Substitutions in a minibinder against formate dehydrogenase F4B subunit

Target, Rhodobacterales formate dehydrogenase F4B subunit (possibly one domain): MSLAAQNQEDRLLSLASDLVDRTPEPPSFLGAGIMAAAALDLAHDSRSFARKLEIAHALVLRECVTLAEDLGLIEIDDRQDRSQRLFFRLSDLGRSRVSACVTG

Starting binder, 78 residues: PSALEMLLELIDETVDEYLKDEKIKKEIKRRLKKAAKAGKSAAVLDVIYFLEDFDILGASDEEALNYAYYALYDAPND

This is the structural model for those sequences.
């Protein structure tokens, strides 16, 4: 395993943990992981995230919908009809939550 | 029952609960059961999770069949 890949995963998990611990109305740990991946430019779609983290893609899809529709923490830019791959980015609120973890 | 028998039963129950088009239901069951018997249980479970969130994801029966196709195409064995 490369040191660079291990460092990226460590950064993702650390930020995800901070998002869960430090935000009001926090996302699930999976949701925080998705937000962290977007913030760190490690993944911008559900399939890439699912592959990187070895998580069932359908569980990532459900969490993306929760983050976008229930929590307003990400925005979904596109959904492919056949593969159901969702492309996402942090919303303004999501960026604010990440900034609070980095500066606090 | 065995893990395979439980998975085969879960396929039937989940497809029957969430999908409506009888032709699509028959085909997706066939593909999922073939994959389960071939030891591709992680991909089968991925499709099952997709079906369980069918309403939340806003998917059609045709999109469920397409999802199964993509999930199973190059699925690794157990």
């Amino acid at each position: 395993m490369s040191l660079a890949a291990q460092n990226q995963e460590d950064r993702l998990l650390s930020l995800a943990s901070d998002l869960v611990d430090r935000t009001p109305e926090p996302p699930s740990f999976l949701g925080a992981g998705i937000m962290a991946a977007a913030a760190l430019d490690l993944a911008h779609d559900s399939r890439s995230f699912a592959r990187k983290l070895e998580i069932a893609h359908a569980l990532v899809l459900r969490e993306c919908v929760t983050l976008a529709e229930d929590l307003g923490l990400i925005e979904i830019d596109d959904r492919q009809d056949r593969s159901q791959r969702l492309f996402f980015r942090l919303s303004d609120l999501g960026r604010s939550r990440v900034s609070a973890c980095v500066t606090g | 029952p065995s893990a395979l028998e439980m998975l085969l039963e879960l396929i039937d129950e989940t497809v029957d609960e969430y999908l409506k088009d009888e032709k699509i239901k028959k085909e997706i069951k066939r593909r999922l059961k073939k994959a389960a018997k071939a030891g591709k249980s992680a991909a089968v479970l991925d499709v099952i999770y997709f079906l369980e969130d069918f309403d939340i994801l806003g998917a059609s029966d045709e999109e469920a069949l397409n999802y199964a196709y993509y999930a199973l195409y190059d699925a690794p064995n157990d």

The target site combines a helical stretch carrying H57, A58, L59, L61, R62 and V65 with a strand-and-loop region from R79 to R85. It offers both hydrophobic surface and several arginines, and the binder meets it with helices 3 and 4. All structures and binding changes come from computational prediction, not measurement. Each trial alters the reference, the best binder so far.

Trial 1 makes I56E in helix 3, where the isoleucine grazes target V65. Predicted target engagement falls far below that of the reference. The variant has no reliable pose, and the light original contact does not explain so large a loss.

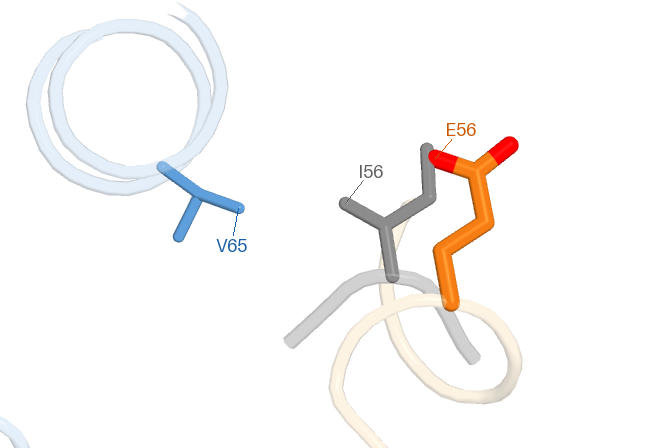
I56E near target V65, with the old side chain gray, the new one orange and target residues blue. The close-ups each come from a single predicted structure, whose polar contacts are dashed; the text goes by what most predictions agree on, which may be fewer bonds.

Trial 2 makes D46Q in helix 3, replacing an aspartate that hydrogen-bonds to the backbone of target H57 and A58. Given this substitution, the binder is expected to bind much worse. No dependable pose emerges. Glutamine is longer and neutral, so it probably cannot reproduce the fit of a short carboxylate against backbone amides.

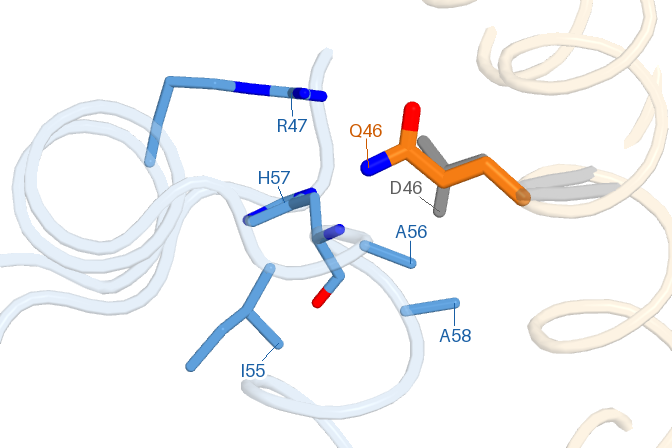
D46Q with target A56, H57 and A58.

Trial 3 combines F50M/Y67M/Y70D. Binder F50, in helix 3, packs against target L61 and Q84. In helix 4, Y67 hydrogen-bonds to target H57 and the A58 backbone and rests on Q84, while Y70 lies against target R82 and S83. The complex is predicted to form far less readily, and its geometry is uncertain. Losing the aromatic rings plausibly removes much of the packing, but no single substitution can be blamed.

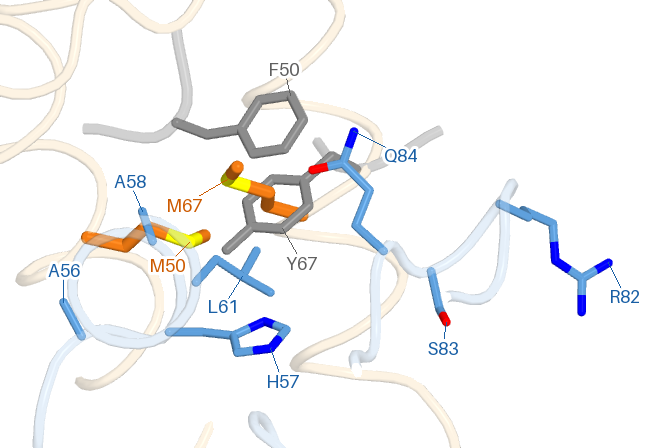
Y67M and F50M with target H57, A58, L61 and Q84.

Trial 4 makes E63Q/Y67K/Y70I, replacing the same tyrosines and a helix 4 glutamate that sits near the like charge of target D81. On this prediction, binding becomes much weaker, with no settled pose. Any relief of repulsion may be outweighed by losing the tyrosines.

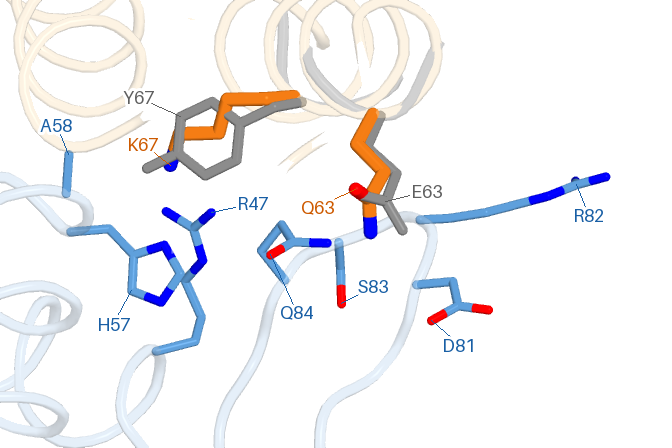
Y67K and E63Q with target H57, D81 and Q84.

Trial 5 tests Y67R alone, changing the residue that links target H57 and A58 with Q84. This form performs far worse than the reference in the model and cannot be placed reliably. Arginine can donate hydrogen bonds, but it probably cannot supply the rigid ring and precisely placed hydroxyl of tyrosine.

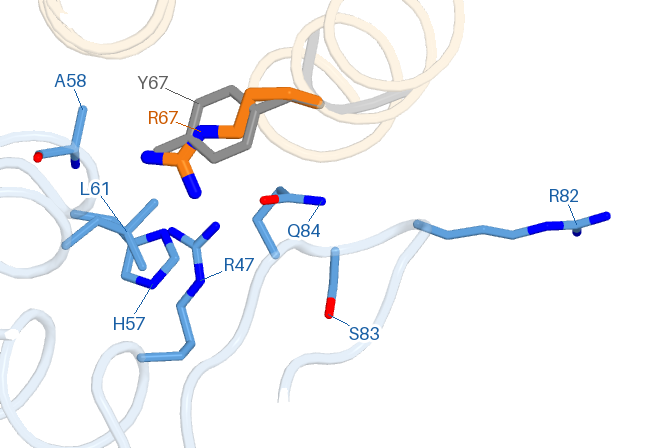
Y67R with target H57, A58 and Q84.

Trial 6 combines D46E/F50L/D53N in helix 3. D46 bonds to the target backbone, F50 packs on target L61 and Q84, and D53 forms a salt bridge with target R62. The predicted verdict is strongly unfavorable, and the pose is unresolved. Lengthening the aspartate at 46 or shrinking the side chain at 50 could be responsible, though the effects are not separated.

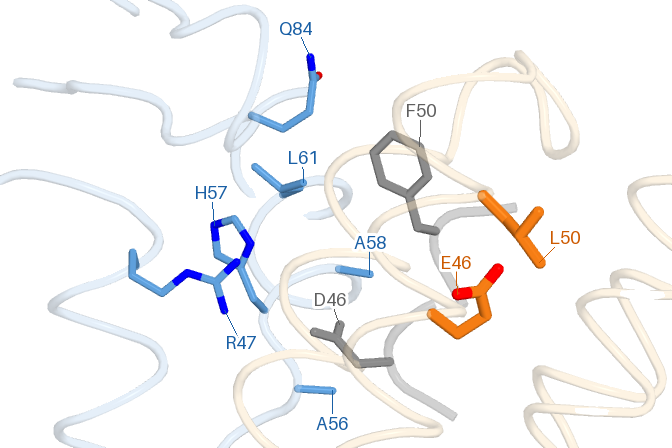
D46E and F50L with target H57, A58, L61 and Q84.

Trial 7 makes D61E, at a helix 4 position with no persistent target contact. Computed engagement improves, and the variant becomes the reference. E61 also stays clear of the target, but binder L57 now packs against target V65. Glutamate generally suits helices better than aspartate, so the gain may be indirect.

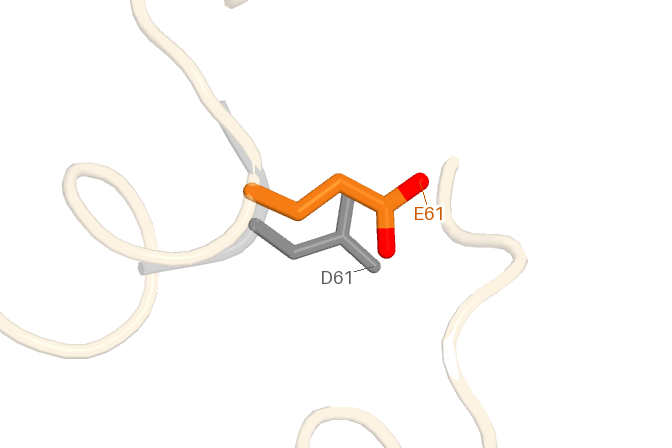
D61E, with no target residue close enough to be drawn.

Trial 8 makes D53F, replacing the aspartate paired with target R62. The binder is expected to bind better, and the substitution is retained. F53 packs against target L61 and R62, while binder L57 gains packing on target R79 and binder Y70 loses target S83. Covering the leucine and the arginine's hydrocarbon stem apparently compensates for the salt bridge.

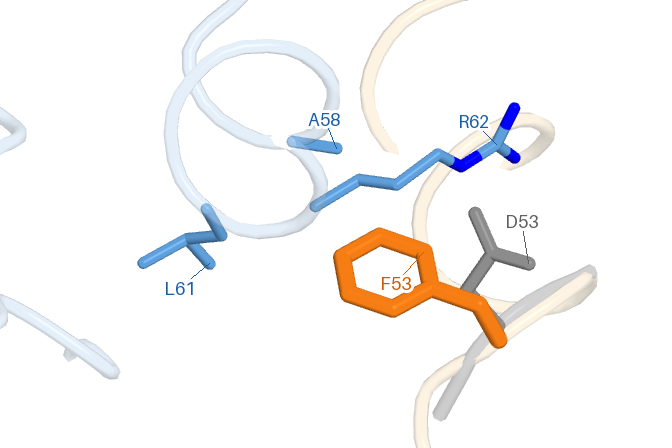
D53F with target A58, L61 and R62.

Trial 9 makes N66Q in helix 4, where the asparagine only brushes target R82. The modelled complex forms about as readily, so the reference stands. Q66 keeps the marginal contact, and binder Y70 regains target S83. A longer neutral amide seems to add little here.

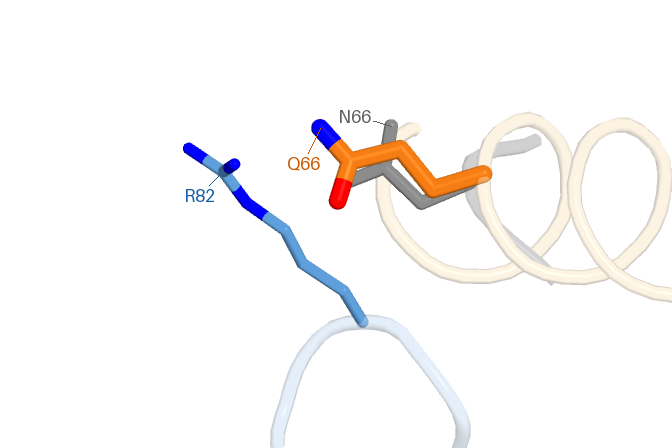
N66Q with target R82.

Trial 10 makes Y67V, replacing the tyrosine that contacts target H57, A58 and Q84. Predicted binding is much weaker, and no credible pose is found. Valine is short and has no hydroxyl, so it probably loses both the reach and the hydrogen bonds.

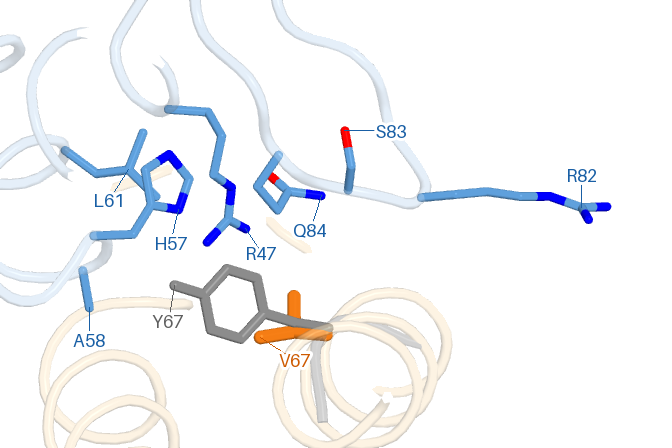
Y67V with target H57, A58 and Q84.

Trial 11 makes F53I, exchanging the ring that lies on target L61 and R62. This form is predicted to perform on a par with the reference and is not adopted. I53 keeps only the R62 contact, and binder Y67 loses its bond to the target A58 backbone. Meanwhile, binder I56 packs on target V65 and binder E63 forms a salt bridge with target R79. These changes may cancel, and position 53 appears not to require a ring.

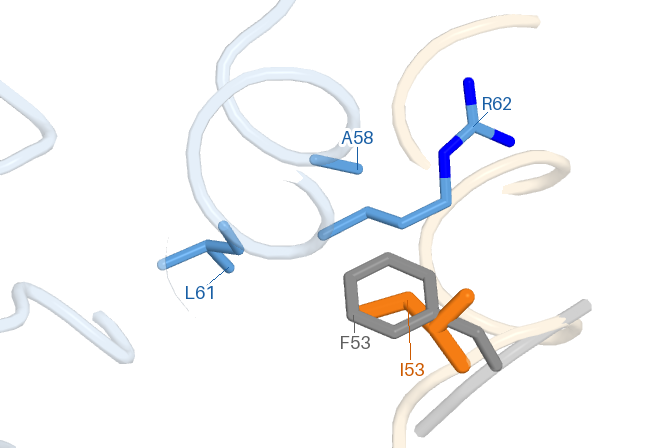
F53I with target A58, L61 and R62.

Trial 12 makes Y67E, again at the tyrosine hydrogen-bonded to target H57 and A58. The computed verdict is strongly unfavorable, with no trustworthy pose. Basic, small hydrophobic and acidic replacements all fare badly, which suggests that the tyrosine's shape and hydroxyl matter more than charge.

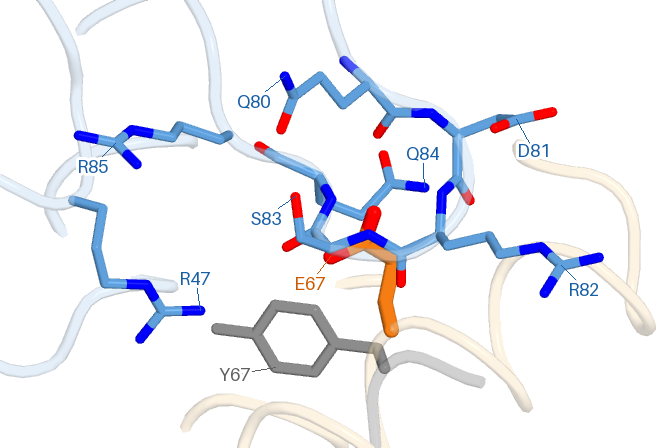
Y67E with target R47, R82, S83 and Q84.

Trial 13 combines P1Q/L45E/N66D. Neither P1, at the N-terminus, nor L45, in helix 3, has a lasting target contact, and N66 grazes target R82. Predicted engagement improves, and all three are carried forward. Q1 and E45 remain off the interface, and D66 still touches R82 lightly. Elsewhere, binder D74 forms a salt bridge with R82, Y70 regains target S83, A75 makes a backbone hydrogen bond with target R47, and E63 is no longer close to target D81. Added negative charge may suit this arginine-rich site, but the gain belongs to the set.

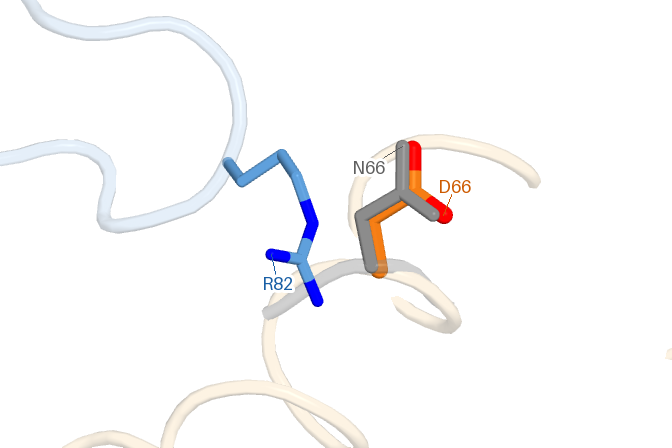
N66D with target R82.

Trial 14 makes D46E/Y69F/D74S. D46 bonds to the backbone of target H57 and A58, while in helix 4 Y69 skims target R82 and D74 pairs with its charge. The binder is expected to bind much worse and has no well-defined pose. Every variant that lengthens residue 46 has fared badly, although the loss of the D74 carboxylate could also contribute.

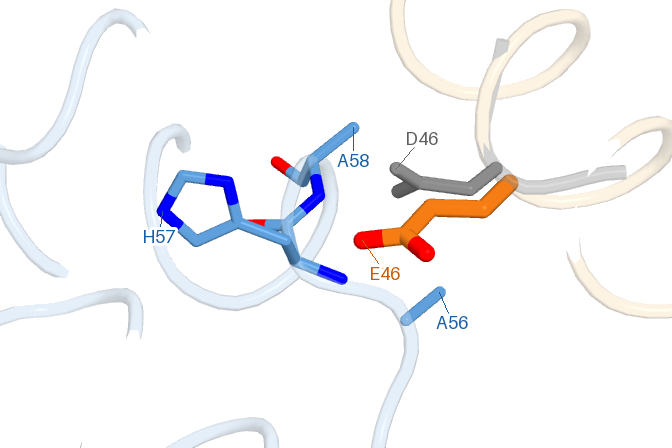
D46E with target A56, H57 and A58.

Trial 15 combines F53Y/E63F/Y70R. In the reference, F53 packs on target R62, E63 lightly touches target Q84, and Y70 rests on target S83. The complex is predicted to form far less readily, and its arrangement is uncertain. Trading an acid for a ring and adding an arginine could disfavor a positively charged site, but the individual effects are unknown.

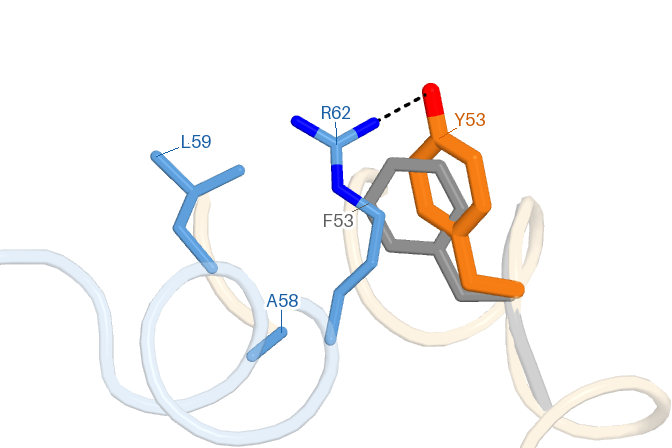
F53Y with target A58, L59 and R62.

Trial 16 makes F54M/I56E/A68M, at two helix 3 positions and one in helix 4, none now in steady contact with the target. On this prediction, binding becomes stronger, and the variant becomes the reference. E56 packs against target R62, neither methionine makes a lasting target contact, and binder A75 loses its bond to target R47. I56E alone was strongly unfavorable in the starting design, so its effect evidently depends on context. The earlier removal of the neighboring D53 charge or the accompanying methionines may accommodate it.

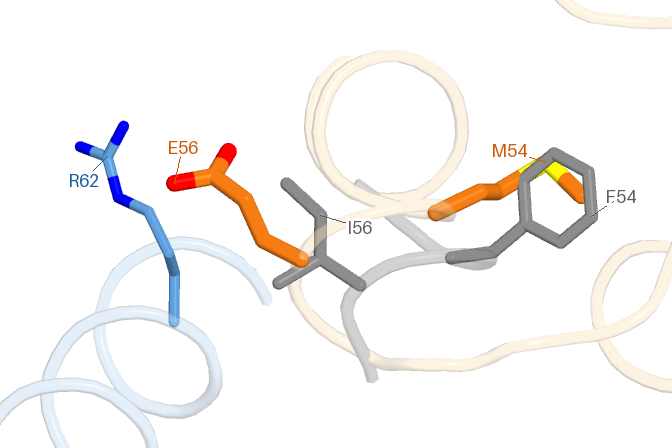
I56E and F54M with target R62.

Trial 17 makes E63D, shortening an acid at the fringe of target Q84. This form performs about as well as the reference in the model and is not kept. D63 makes the same light contact, suggesting that length matters little here.

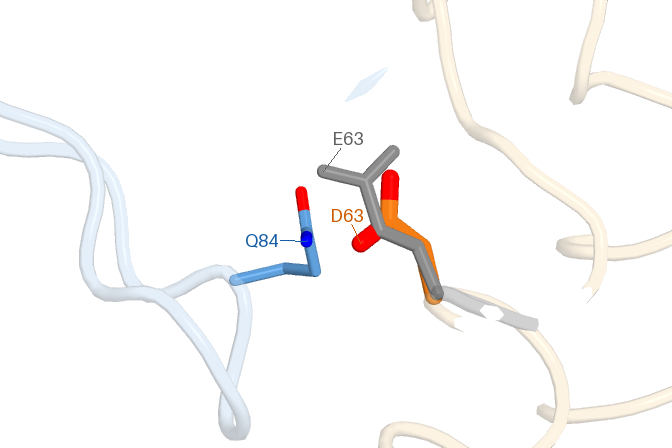
E63D with target Q84.

Trial 18 combines F50E/F53M/E56Q. F50 packs on target A58, L61 and Q84, F53 on target A58, L59 and R62, and E56 on R62. The predicted verdict is strongly unfavorable, and no convincing pose remains. Placing a carboxylate on the largely hydrophobic patch under F50 is a plausible cause, though it is not isolated.

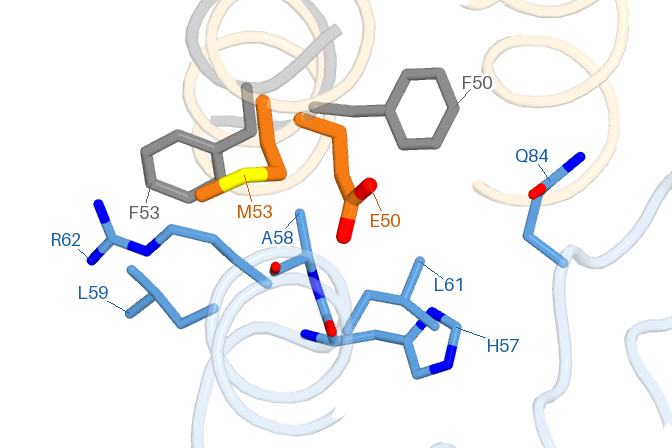
F50E and F53M with target A58, L59, L61, R62 and Q84.

The best design comes from trial 16 and carries P1Q/L45E/D53F/F54M/I56E/D61E/N66D/A68M. It has a confidently modelled interface and is predicted to bind far better than the starting design.

Final binder: QSALEMLLELIDETVDEYLKDEKIKKEIKRRLKKAAKAGKSAAVEDVIYFLEFMDELGASEEEALDYMYYALYDAPND

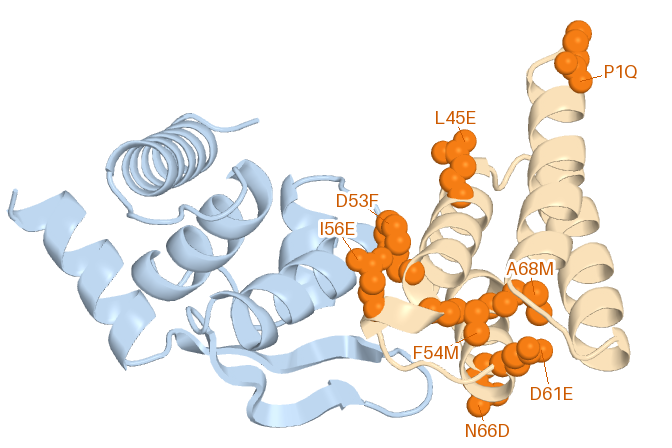
The final complex, with the target pale blue, the binder pale orange and side chains that differ from the start shown as orange spheres.

For this target, the predictions favor a short carboxylate at binder position 46, against the backbone of target H57 and A58, and a tyrosine at 67, hydrogen-bonded to target H57 and packed on S83 and Q84. Around these they favor hydrophobic coverage of target A56, A58, L59 and L61 by binder Y49, F50, F53 and L57. Position 53, which also lies on target R62, does better with phenylalanine than aspartate, and isoleucine serves about equally. Binder Y70 packs on target R47 and S83. Acids suit the rim, where binder E56 and D66 lie against target R62 and R82, and binder D74 and D78 form salt bridges with target R82 and R85.

The predictions argue against lengthening residue 46 or replacing Y67. They also disfavor replacing F50 or Y70, although those changes were tested only in combinations. Glutamate at 56 is favored only in the later design, together with M54 and M68, and should not be assumed to transfer on its own.